# Substitutions in a helical minibinder against a cyanobacterial DUF2993 protein

The starting design was a 72-residue minibinder whose first two helices lay against a DUF2993 domain-containing protein from Cyanophyceae.

Target sequence: MIIVLPRREVHISPSRLTVGISGVICGLFLASCTPTSLVEQGIERELPKYVGPAEHYDVEIAGLDVKRASADSVVAVGERVRPEGAPVIDRLSLHLSGVVYDKQTERLSDVESVSLTAVVKTPDLSDFLETYRNVREAEVTLQAPNRAALRIRPQIDQFALPNGITVDVGGELVGKDTQLRFEVDSVSAAGIDLSAIAADRLSEAINPLADLKDLPIEVEIASVVAAGESIGMEVIGDPNSFSPE

Starting binder sequence: SRLSRELRRLFAQLRRASREFLRETNDREAKRSYARWVLYVLDFARADFELDPDLRRAHRRARRAARRLARA

The two are predicted to dock like this:
Amino acid sequence: MIIVLPRREVHISPSRLTVGISGVICGLFLASCTPTSLVEQGIERELPKYVGPAEHYDVEIAGLDVKRASADSVVAVGERVRPEGAPVIDRLSLHLSGVVYDKQTERLSDVESVSLTAVVKTPDLSDFLETYRNVREAEVTLQAPNRAALRIRPQIDQFALPNGITVDVGGELVGKDTQLRFEVDSVSAAGIDLSAIAADRLSEAINPLADLKDLPIEVEIASVVAAGESIGMEVIGDPNSFSPE
Amino acid sequence: SRLSRELRRLFAQLRRASREFLRETNDREAKRSYARWVLYVLDFARADFELDPDLRRAHRRARRAARRLARA
């Protein structure tokens, strides 16, 4: 379907997220007799390998106990994170509390709480959509609390209308368990309402936008909010389900 | 059915937009491009229209007319 295809399927790599969390764990394991700031800097240097390059990673560890390989909290923040095959993430935050690392198994043995937040800005999402071969221009607008409207000018070699072709797609951004989804409910092209034949097909073709099922902790998307120029996602983990791979 | 009613609306919308475009456009290549756009939409919806014999016939007629214009 040329209006919808060929979009590259984009998945946040589960191995990159898993390895990113493991990078935090490895930093704790390396922390024998080492000041907290050196552990923090070590993790900051490793995060790009697991999550992607960023303008800045900032890691703060509170209550580090190097002999027990434990910490009261670990907060990792990445700014302008560039995961492969995905839009720029303006801010990515990971919060862990009550972290205990088992040096023998090289795994977390206890985590009291896990949360993750991610924010994407609409100009960055537009830039990402414009990397698709068949997208000439893309504009994203948001309406609170969770609606997005995409205005796309496709690159279609078969025809050239005097004012071009504009495809307008509307829908809701939702979290369903581990999946971030864009549930399309309106599609129009060149002023013709195609929603009845295209909305469900487009939803099936593009969803899920992201799936967090392969993280080492079972997670749930707690909220997705779209307002102004920001799409924000909040994710909560089940600490009893930790399974480092 | 709801889908049948929506498909009839789509046809009416396409027909109105086509008449308006062709009346207001003198450029032969622009008319061909518009016909190719109409063909694209009709081909996208083909499976939906084949569920109803009356809609299938209307779809085939519209597709044939658009194809002639695209080649003119």
């Amino acid at each position: 379907m040329i209006i919808v295809l060929p979009r590259r399927e984009v998945h946040i790599s589960p191995s990159r997220l898993t390895v990113g969390i493991s990078g935090v764990i490895c930093g704790l394991f390396l922390a024998s007799c080492t000041p907290t700031s050196l552990v923090e800097q070590g993790i900051e240097r490793e995060l790009p390998k697991y999550v992607g390059p960023a303008e800045h990673y900032d890691v703060e560890i509170a209550g580090l106990d190097v002999k027990r390989a434990s910490a009261d909290s670990v907060v990792a923040v990445g700014e302008r994170v560039r995961p492969e095959g995905a839009p720029v993430i303006d801010r990515l935050s990971l919060h862990l509390s009550g972290v205990v690392y088992d040096k023998q198994t090289e795994r977390l043995s206890d985590v009291e709480s896990v949360s993750l937040t991610a924010v994407v800005k609409t100009p960055d999402l537009s830039d990402f959509l414009e990397t698709y071969r068949n997208v000439r221009e893309a504009e994203v607008t948001l309406q609170a609390p969770n609606r997005a409207a995409l205005r796309i000018r496709p690159q279609i070699d078969q025809f050239a209308l005097p004012n071009g072709i504009t495809v307008d797609v509307g829908g809701e951004l939702v979290g369903k368990d581990t999946q971030l989804r864009f549930e399309v409910d309106s599609v129009s092209a060149a002023g013709i309402d195609l929603s009845a034949i295209a909305a469900d097909r487009l939803s099936e073709a593009i969803n899920p936008l992201a799936d967090l099922k392969d993280l080492p902790i079972e997670v749930e998307i707690a909220s997705v909010v779209a307002a102004g120029e920001s799409i924000g996602m909040e994710v909560i983990g089940d600490p009893n389900s930790f399974s480092p791979e | 059915s709801r889908l049948s009613r929506e498909l009839r609306r789509l046809f009416a919308q396409l027909r109105r937009a086509s008449r308006e475009f062709l009346r207001e456009t003198n450029d032969r290549e622009a008319k061909r491009s518009y016909a190719r756009w109409v063909l694209y939409v009709l081909d996208f919806a083909r499976a939906d229209f084949e569920l109803d014999p009356d809609l299938r016939r209307a779809h085939r007629r519209a597709r044939r007319a658009a194809r002639r214009l695209a080649r003119a």

All structures were computed, and every effect on binding was a judgment drawn from the modelled interface, not a measurement.

The binder's first helix ran along the target's Ile192 to Ala196 and reached target Pro162 through Phe21. On the second helix, Trp37 rested against the target's Phe159, Leu161, Ala189 and Ala190, while Phe44 and Asp48 met the target helix bearing Ile197 and Arg201.

Each trial made substitutions in the binder and compared the variant with the parent sequence, the best design up to that point. Only improvements were carried forward.

## Trial 1: L3Y and E6F

Both substitutions placed aromatic rings on the first helix, where Leu3 had grazed the target's Ala196 and Glu6 had rested against it. Once they were made, the predicted interaction was undermined. The variant could not be placed reliably on the target, so its contacts offered no explanation, though two large rings may have crowded this spot.

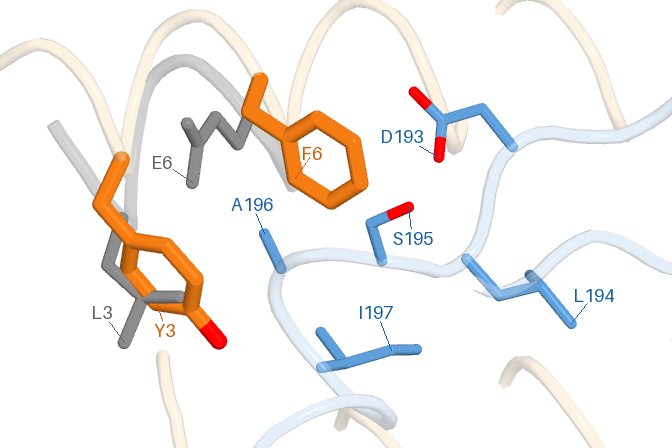
E6F and L3Y near target Asp193 to Ile197, with old side chains gray, new ones orange and target residues blue. Dashes in these pictures mark polar contacts in a single prediction; only those that persist from model to model count as bonds in the text.

## Trial 2: Q13D, T25V and S33E

The binder's Gln13 had hydrogen-bonded to the backbone of target Asp193, and Ser33 had lain against target Phe159. Thr25, in a loop, had made no lasting contact. The modelled interface after these substitutions was much less stable, and no dependable binding mode emerged. A charged glutamate beside the phenylalanine ring was one possible cause.

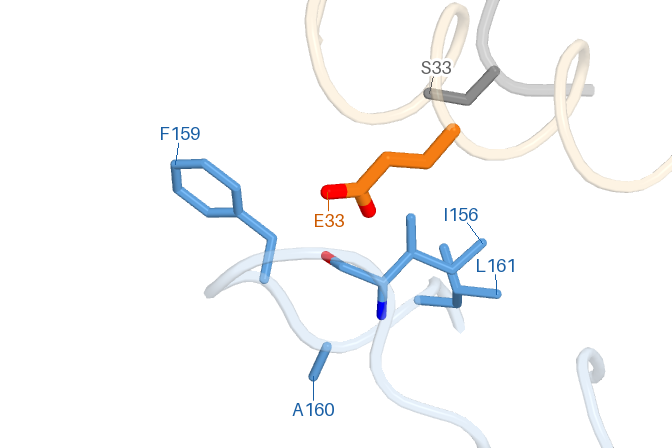
S33E beside target Ile156, Phe159, Ala160 and Leu161.

## Trial 3: L7F, R36Q and Y40H

The binder's Leu7 had brushed target Ile197, while Arg36 and Tyr40 had both leaned on target Phe159. Checked in silico, the variant looked like a major downgrade. Its position was uncertain, but shortening both side chains around Phe159 could have left that ring poorly covered.

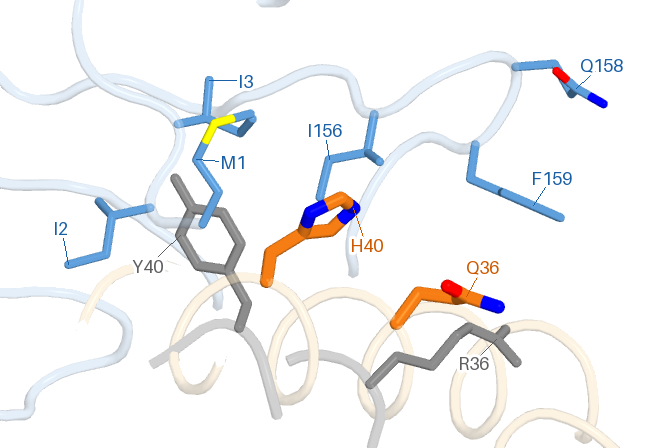
Y40H and R36Q near target Met1 to Ile3, Gln158 and Phe159.

## Trial 4: Q13W, Y40V and F44I

These substitutions replaced the binder's hydrogen-bonding Gln13, the Tyr40 next to target Phe159, and Phe44, which had touched target Met1, Ile197, Ala198 and Arg201. Predicted engagement of the target waned sharply, with no credible placement. Valine and isoleucine branch close to the backbone and reach less far than the rings they replaced, which may have contributed.

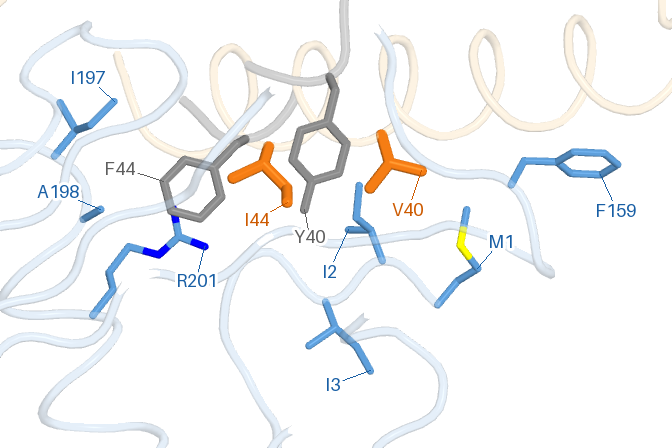
F44I and Y40V with target Met1 to Ile3, Phe159, Ile197 and Arg201.

## Trial 5: L3F, A17L and D48E

The binder's Leu3 and Ala17 had only skimmed target Ala196 and Ile192, respectively. Asp48 had touched target Ile197 and formed a salt bridge with Arg201. The variant was predicted to reduce binding greatly. All three side chains had grown, but without a trustworthy structure, crowding remained a guess.

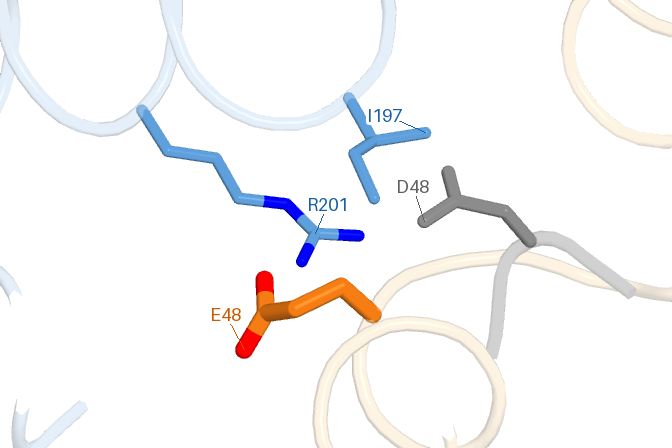
D48E near target Ile197 and Arg201, with the variant laid onto the earlier design's pose.

## Trial 6: E6Q, Q13D and Y40N

The binder's Glu6 had met target Ala196, Gln13 the backbone of Asp193, and Tyr40 the ring of Phe159. Once the substitutions were made, the predicted interaction was preserved at about the parent's level, and the parent was retained.

Gln6 still met target Ala196, while Asp13 and Asn40 only brushed target Ile192 and Ile2, respectively. Several binder contacts along the target's Phe159 to Pro162 loop disappeared, but Trp37 gained target Ile192, perhaps in compensation.

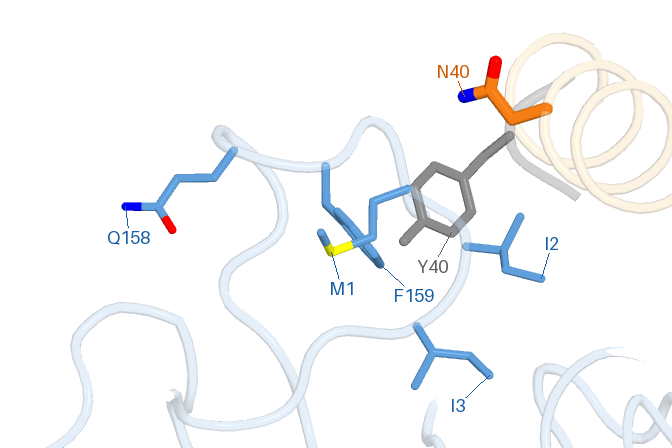
Y40N near target Met1 to Ile3, Gln158 and Phe159.

## Trial 7: S33L and R36K

The binder's Ser33 and Arg36, a helical turn apart, had both bordered target Phe159. After the substitutions, the computed interface was far less stable, and the binder found no well-defined position. Lysine keeps arginine's charge but lacks its flat guanidinium group, which can stack on aromatic rings. That loss may have mattered, although it was not tested alone.

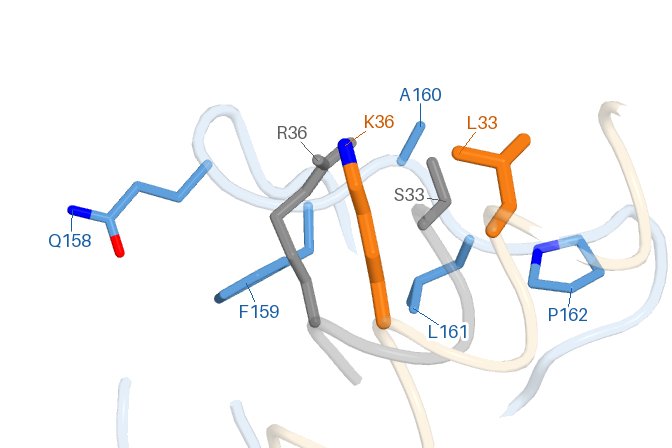
S33L and R36K beside target Gln158 to Pro162.

## Trial 8: Q13D, L14A and F44Y

The binder's Gln13 had bonded to the backbone of target Asp193, Leu14 had pressed against target Ile192, and Phe44 had reached target Met1, Ile197, Ala198 and Arg201. In silico, this variant looked like a substantial upgrade, and it became the parent sequence.

Asp13 kept the backbone hydrogen bond and lay against target Ile192, despite the nearby like charge of Asp193. Ala14 scarcely reached Ile192. Tyr44 touched target Ile2, Ile3, Ile197 and Arg201, hydrogen-bonding to the last. The binder's Glu6, Leu7 and Arg9 gained contacts with target Ser195, Ala196 and Asp193, respectively, while Ser33 and Arg36 drew away from Phe159. The small alanine may have let the first helix settle closer, but no substitution could be credited individually.

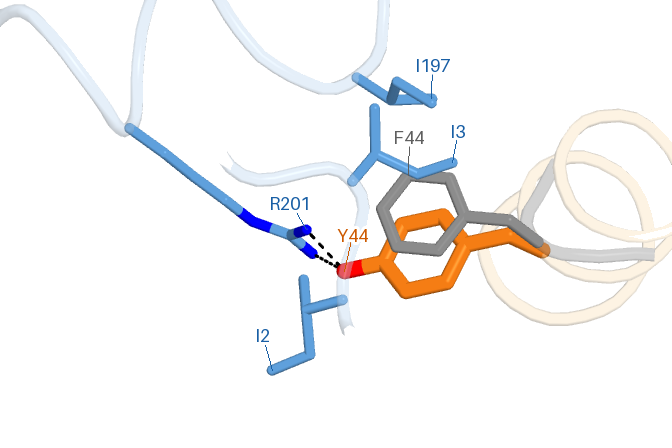
F44Y with target Ile2, Ile3, Ile197 and Arg201, the old binder laid onto the new pose.

## Trial 9: S33L and Y44R

The binder's Ser33 had now only skirted target Phe159 to Leu161, whereas Tyr44 had bridged the target's N-terminus and its Ile197 and Arg201. Predicted engagement persisted essentially unchanged, so the parent stayed.

Leu33 remained peripheral. Arg44 lost the tyrosine's contacts and brought a positive charge near target Arg201, while binder Phe49 gained target Ala196. An aromatic ring at position 44 therefore appeared dispensable.

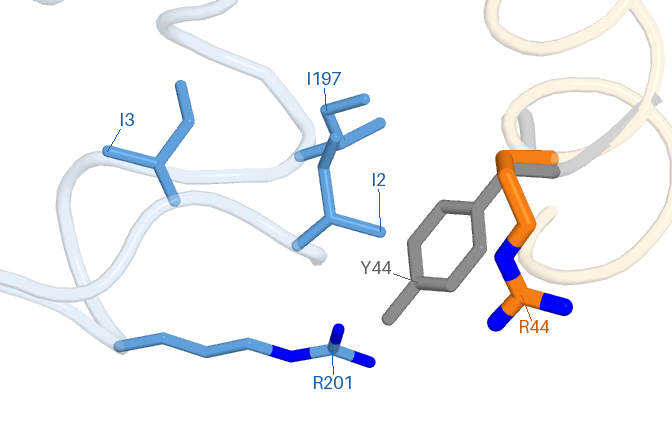
Y44R near target Ile2, Ile3, Ile197 and Arg201.

## Trial 10: E6D and A45V

The binder's Glu6 had spanned target Ser195 and Ala196, and Ala45 had lightly touched target Ile197. The variant was expected to reduce binding severely.

The shorter Asp6 kept only Ala196, and Val45 pressed against Ile197. Binder Leu7, Arg9 and Phe21 lost their contacts with target Ala196, Asp193 and Pro162. Either the lost reach or the added bulk could have unseated the first helix.

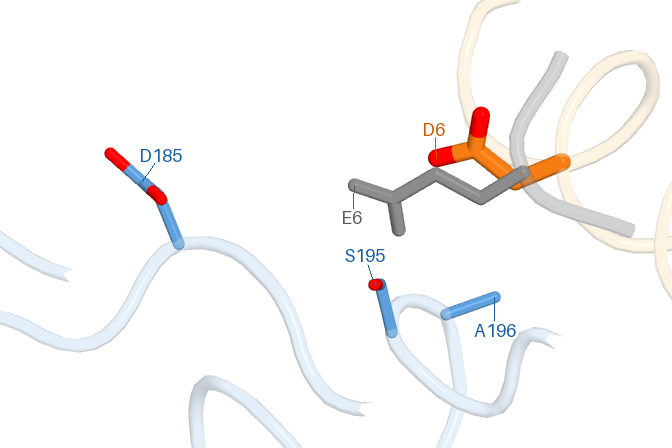
E6D near target Asp185, Ser195 and Ala196.

## Trial 11: S33E, W37F and Y40N

The binder's Ser33 had been marginal, but Trp37 had nestled among target Phe159, Leu161, Ala189, Ala190, Ile192 and Leu194. Tyr40 had covered target Met1 to Ile3 and Phe159, with a hydrogen bond to the Met1 backbone. Once all three were replaced, the predicted interaction was badly undermined.

Phe37 shifted toward target Met1 and Pro162, losing Phe159, Ala189, Ile192 and Leu194. Asn40 and Glu33 made only glancing contact. Since Y40N had been tolerated in trial 6, suspicion fell on the smaller ring at position 37 or on Glu33, though the parent had since changed.

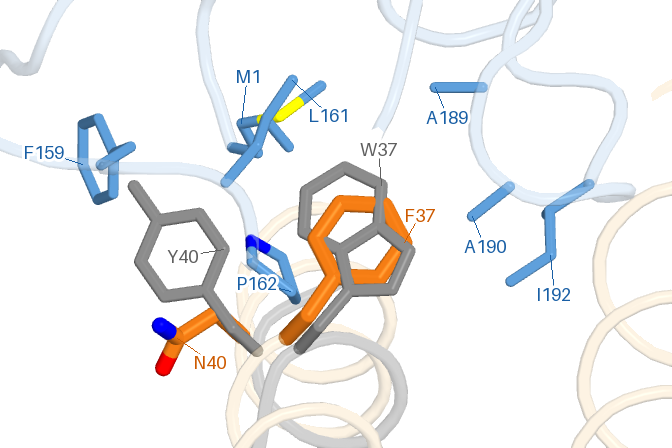
W37F and Y40N among target Met1, Phe159, Leu161, Pro162, Ala190 and Ile192.

## Trial 12: R36K and Y40M

The binder's Arg36 had just reached target Phe159, while Tyr40 had linked that ring to the target's N-terminus. The modelled interface after these substitutions was considerably less stable.

Lys36 stayed at the margin. Met40 kept Phe159 but lost target Met1 to Ile3, including the hydrogen bond, and binder Val41 left target Ile192. Methionine has neither ring nor hydroxyl, which plausibly weakened this edge of the interface.

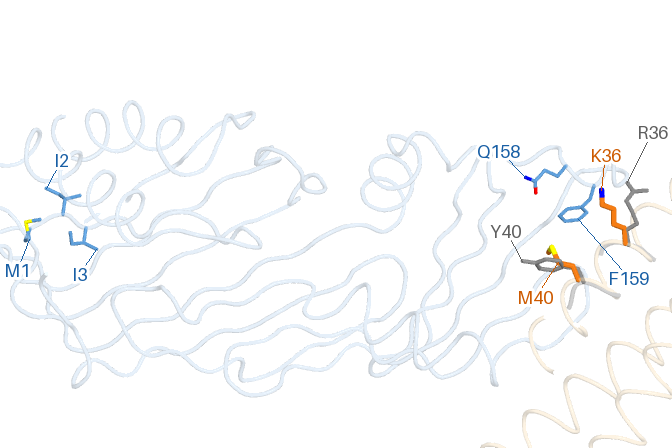
Y40M and R36K near target Met1 to Ile3, Gln158 and Phe159.

## Trial 13: R2Q, S33G and F49Y

The binder's Arg2 had formed a salt bridge with target Asp200, Ser33 had skirted the Phe159 loop, and Phe49, just past the second helix, had rested on target Ile197. The computational check suggested a steep downgrade and gave no reliable placement. Removing a charge pair, putting flexible glycine in a helix and adding a hydroxyl near a nonpolar contact were all possible causes.

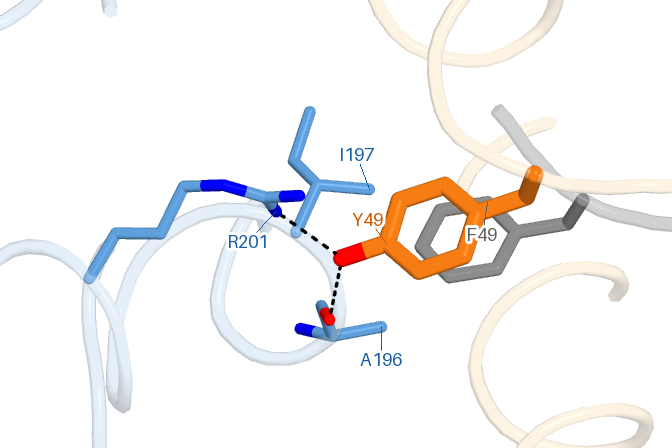
F49Y beside target Ala196, Ile197 and Arg201.

## Trial 14: L3K and Y44Q

The binder's Leu3 had hardly reached target Ala196, and Tyr44 had contacted target Ile2, Ile3, Ile197 and Arg201. Predicted engagement of the target intensified, and this variant became the parent sequence.

Lys3 lay along target Ala196, hydrogen-bonded to its backbone and formed a salt bridge with Asp200. Gln44 kept only Ile197, while binder Trp37 gained target Ile165 and Phe49 gained Ala196. Lysine, with a nonpolar stem and a charged tip, suited this site and was the likelier contributor, although it was not isolated.

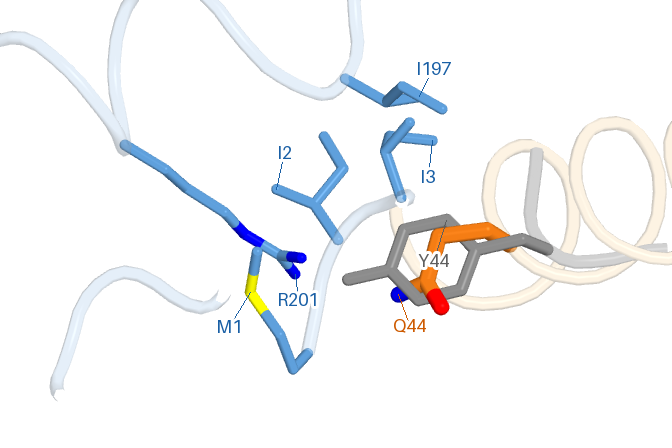
Y44Q near target Met1 to Ile3, Ile197 and Arg201.

## Trial 15: L10F, W37F and Y40N

The binder's Leu10 had met target Ile197, Trp37 had filled the hydrophobic patch between the target's loops, and Tyr40 had touched target Ile3 and Phe159 while bonding to the Met1 backbone. Relative to the parent, computed binding fell steeply.

Phe10 spread onto target Ile192 and Leu194, but Phe37 kept only Ala189 and Ala190, and Asn40 met only Ile2. Binder Lys3 lost its salt bridge. As in trial 11, phenylalanine seemed too small to replace tryptophan.

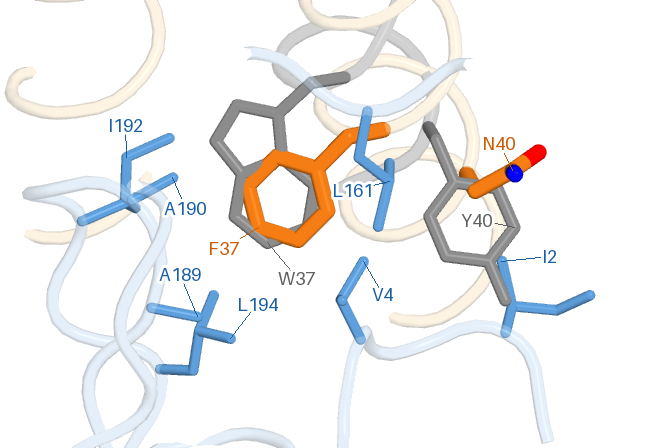
W37F and Y40N near target Ile2, Leu161, Ala189, Ala190, Ile192 and Leu194.

## Trial 16: L7Y and A14L

The binder's Leu7 had rested against target Ala196, and Ala14 had grazed target Ile192. Once both were enlarged, the predicted interaction was greatly undermined.

Tyr7 added target Ile197, and Leu14 regained Ile192. However, binder Lys3 lost its packing against Ala196 and its salt bridge to Asp200, and Glu6 lost target Ser195. The extra bulk may have propped the first helix away from the target.

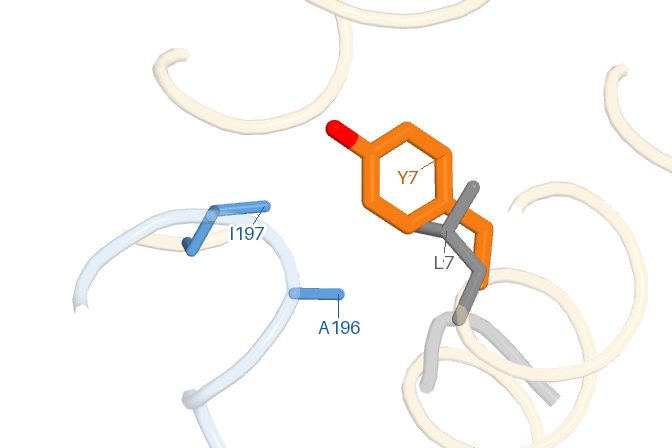
L7Y beside target Ala196 and Ile197.

## Trial 17: D13Q, S33E and F49L

The binder's Asp13 and Ser33 had hydrogen-bonded to the backbones of target Asp193 and Phe159, respectively, and Phe49 had covered target Ala196 and Ile197. The modelled interface after these substitutions was far less stable.

Gln13 kept the backbone bond without the charge repulsion, and Glu33 bonded to target Ala160 instead. Leu49 made no lasting contact, and binder Lys3 again lost target Asp200. Losing the ring at position 49 may have loosened that end of the interface.

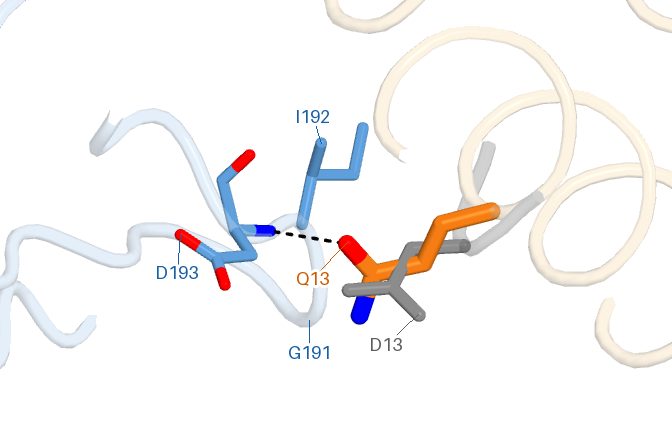
D13Q near target Gly191, Ile192 and Asp193.

## What the predictions favored

The best design came from trial 14 and carried L3K, Q13D, L14A and F44Q relative to the start. Its interface was modelled with confidence, and its predicted binding was far better than the starting design's.

Final binder sequence: SRKSRELRRLFADARRASREFLRETNDREAKRSYARWVLYVLDQARADFELDPDLRRAHRRARRAARRLARA

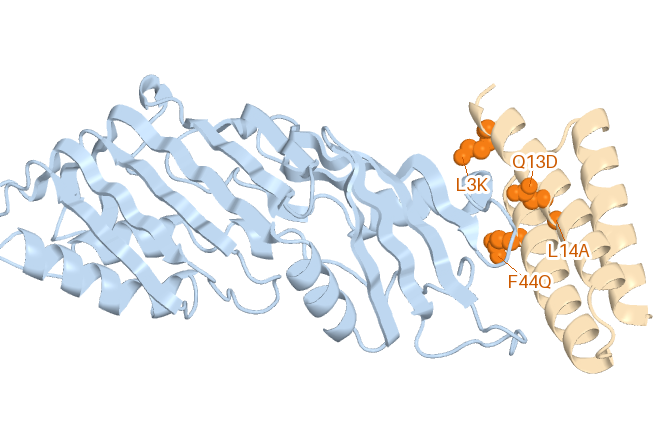
The final complex, with the target pale blue, the binder pale orange and side chains that differ from the start as orange spheres.

The predictions favored a large aromatic side chain, Trp37, in the target's hydrophobic patch around Phe159, Leu161, Ile165 and Ala189 to Leu194. Beside it, binder Tyr40 held the target's N-terminus, an apparent advantage in the later parents. Binder Leu7, Leu10 and Phe49 supplied nonpolar cover for target Ala196 and Ile197, while position 14 did best in designs with a small alanine.

Around this core, the favored design paired binder Lys3 with target Asp200, Arg9 with Asp193, and Asp48 with Arg201. Glu6 reached target Ser195, and Asp13 bonded to the Asp193 backbone. Position 44 tolerated both aromatic and long polar side chains.

The predictions disfavored variants with aromatic residues at binder positions 3, 6, 7 or 10, glutamate at 33, a smaller ring at 37, or replacements for Arg36 or Phe49. Because substitutions always came in groups, these cautions applied most firmly to the combinations tried.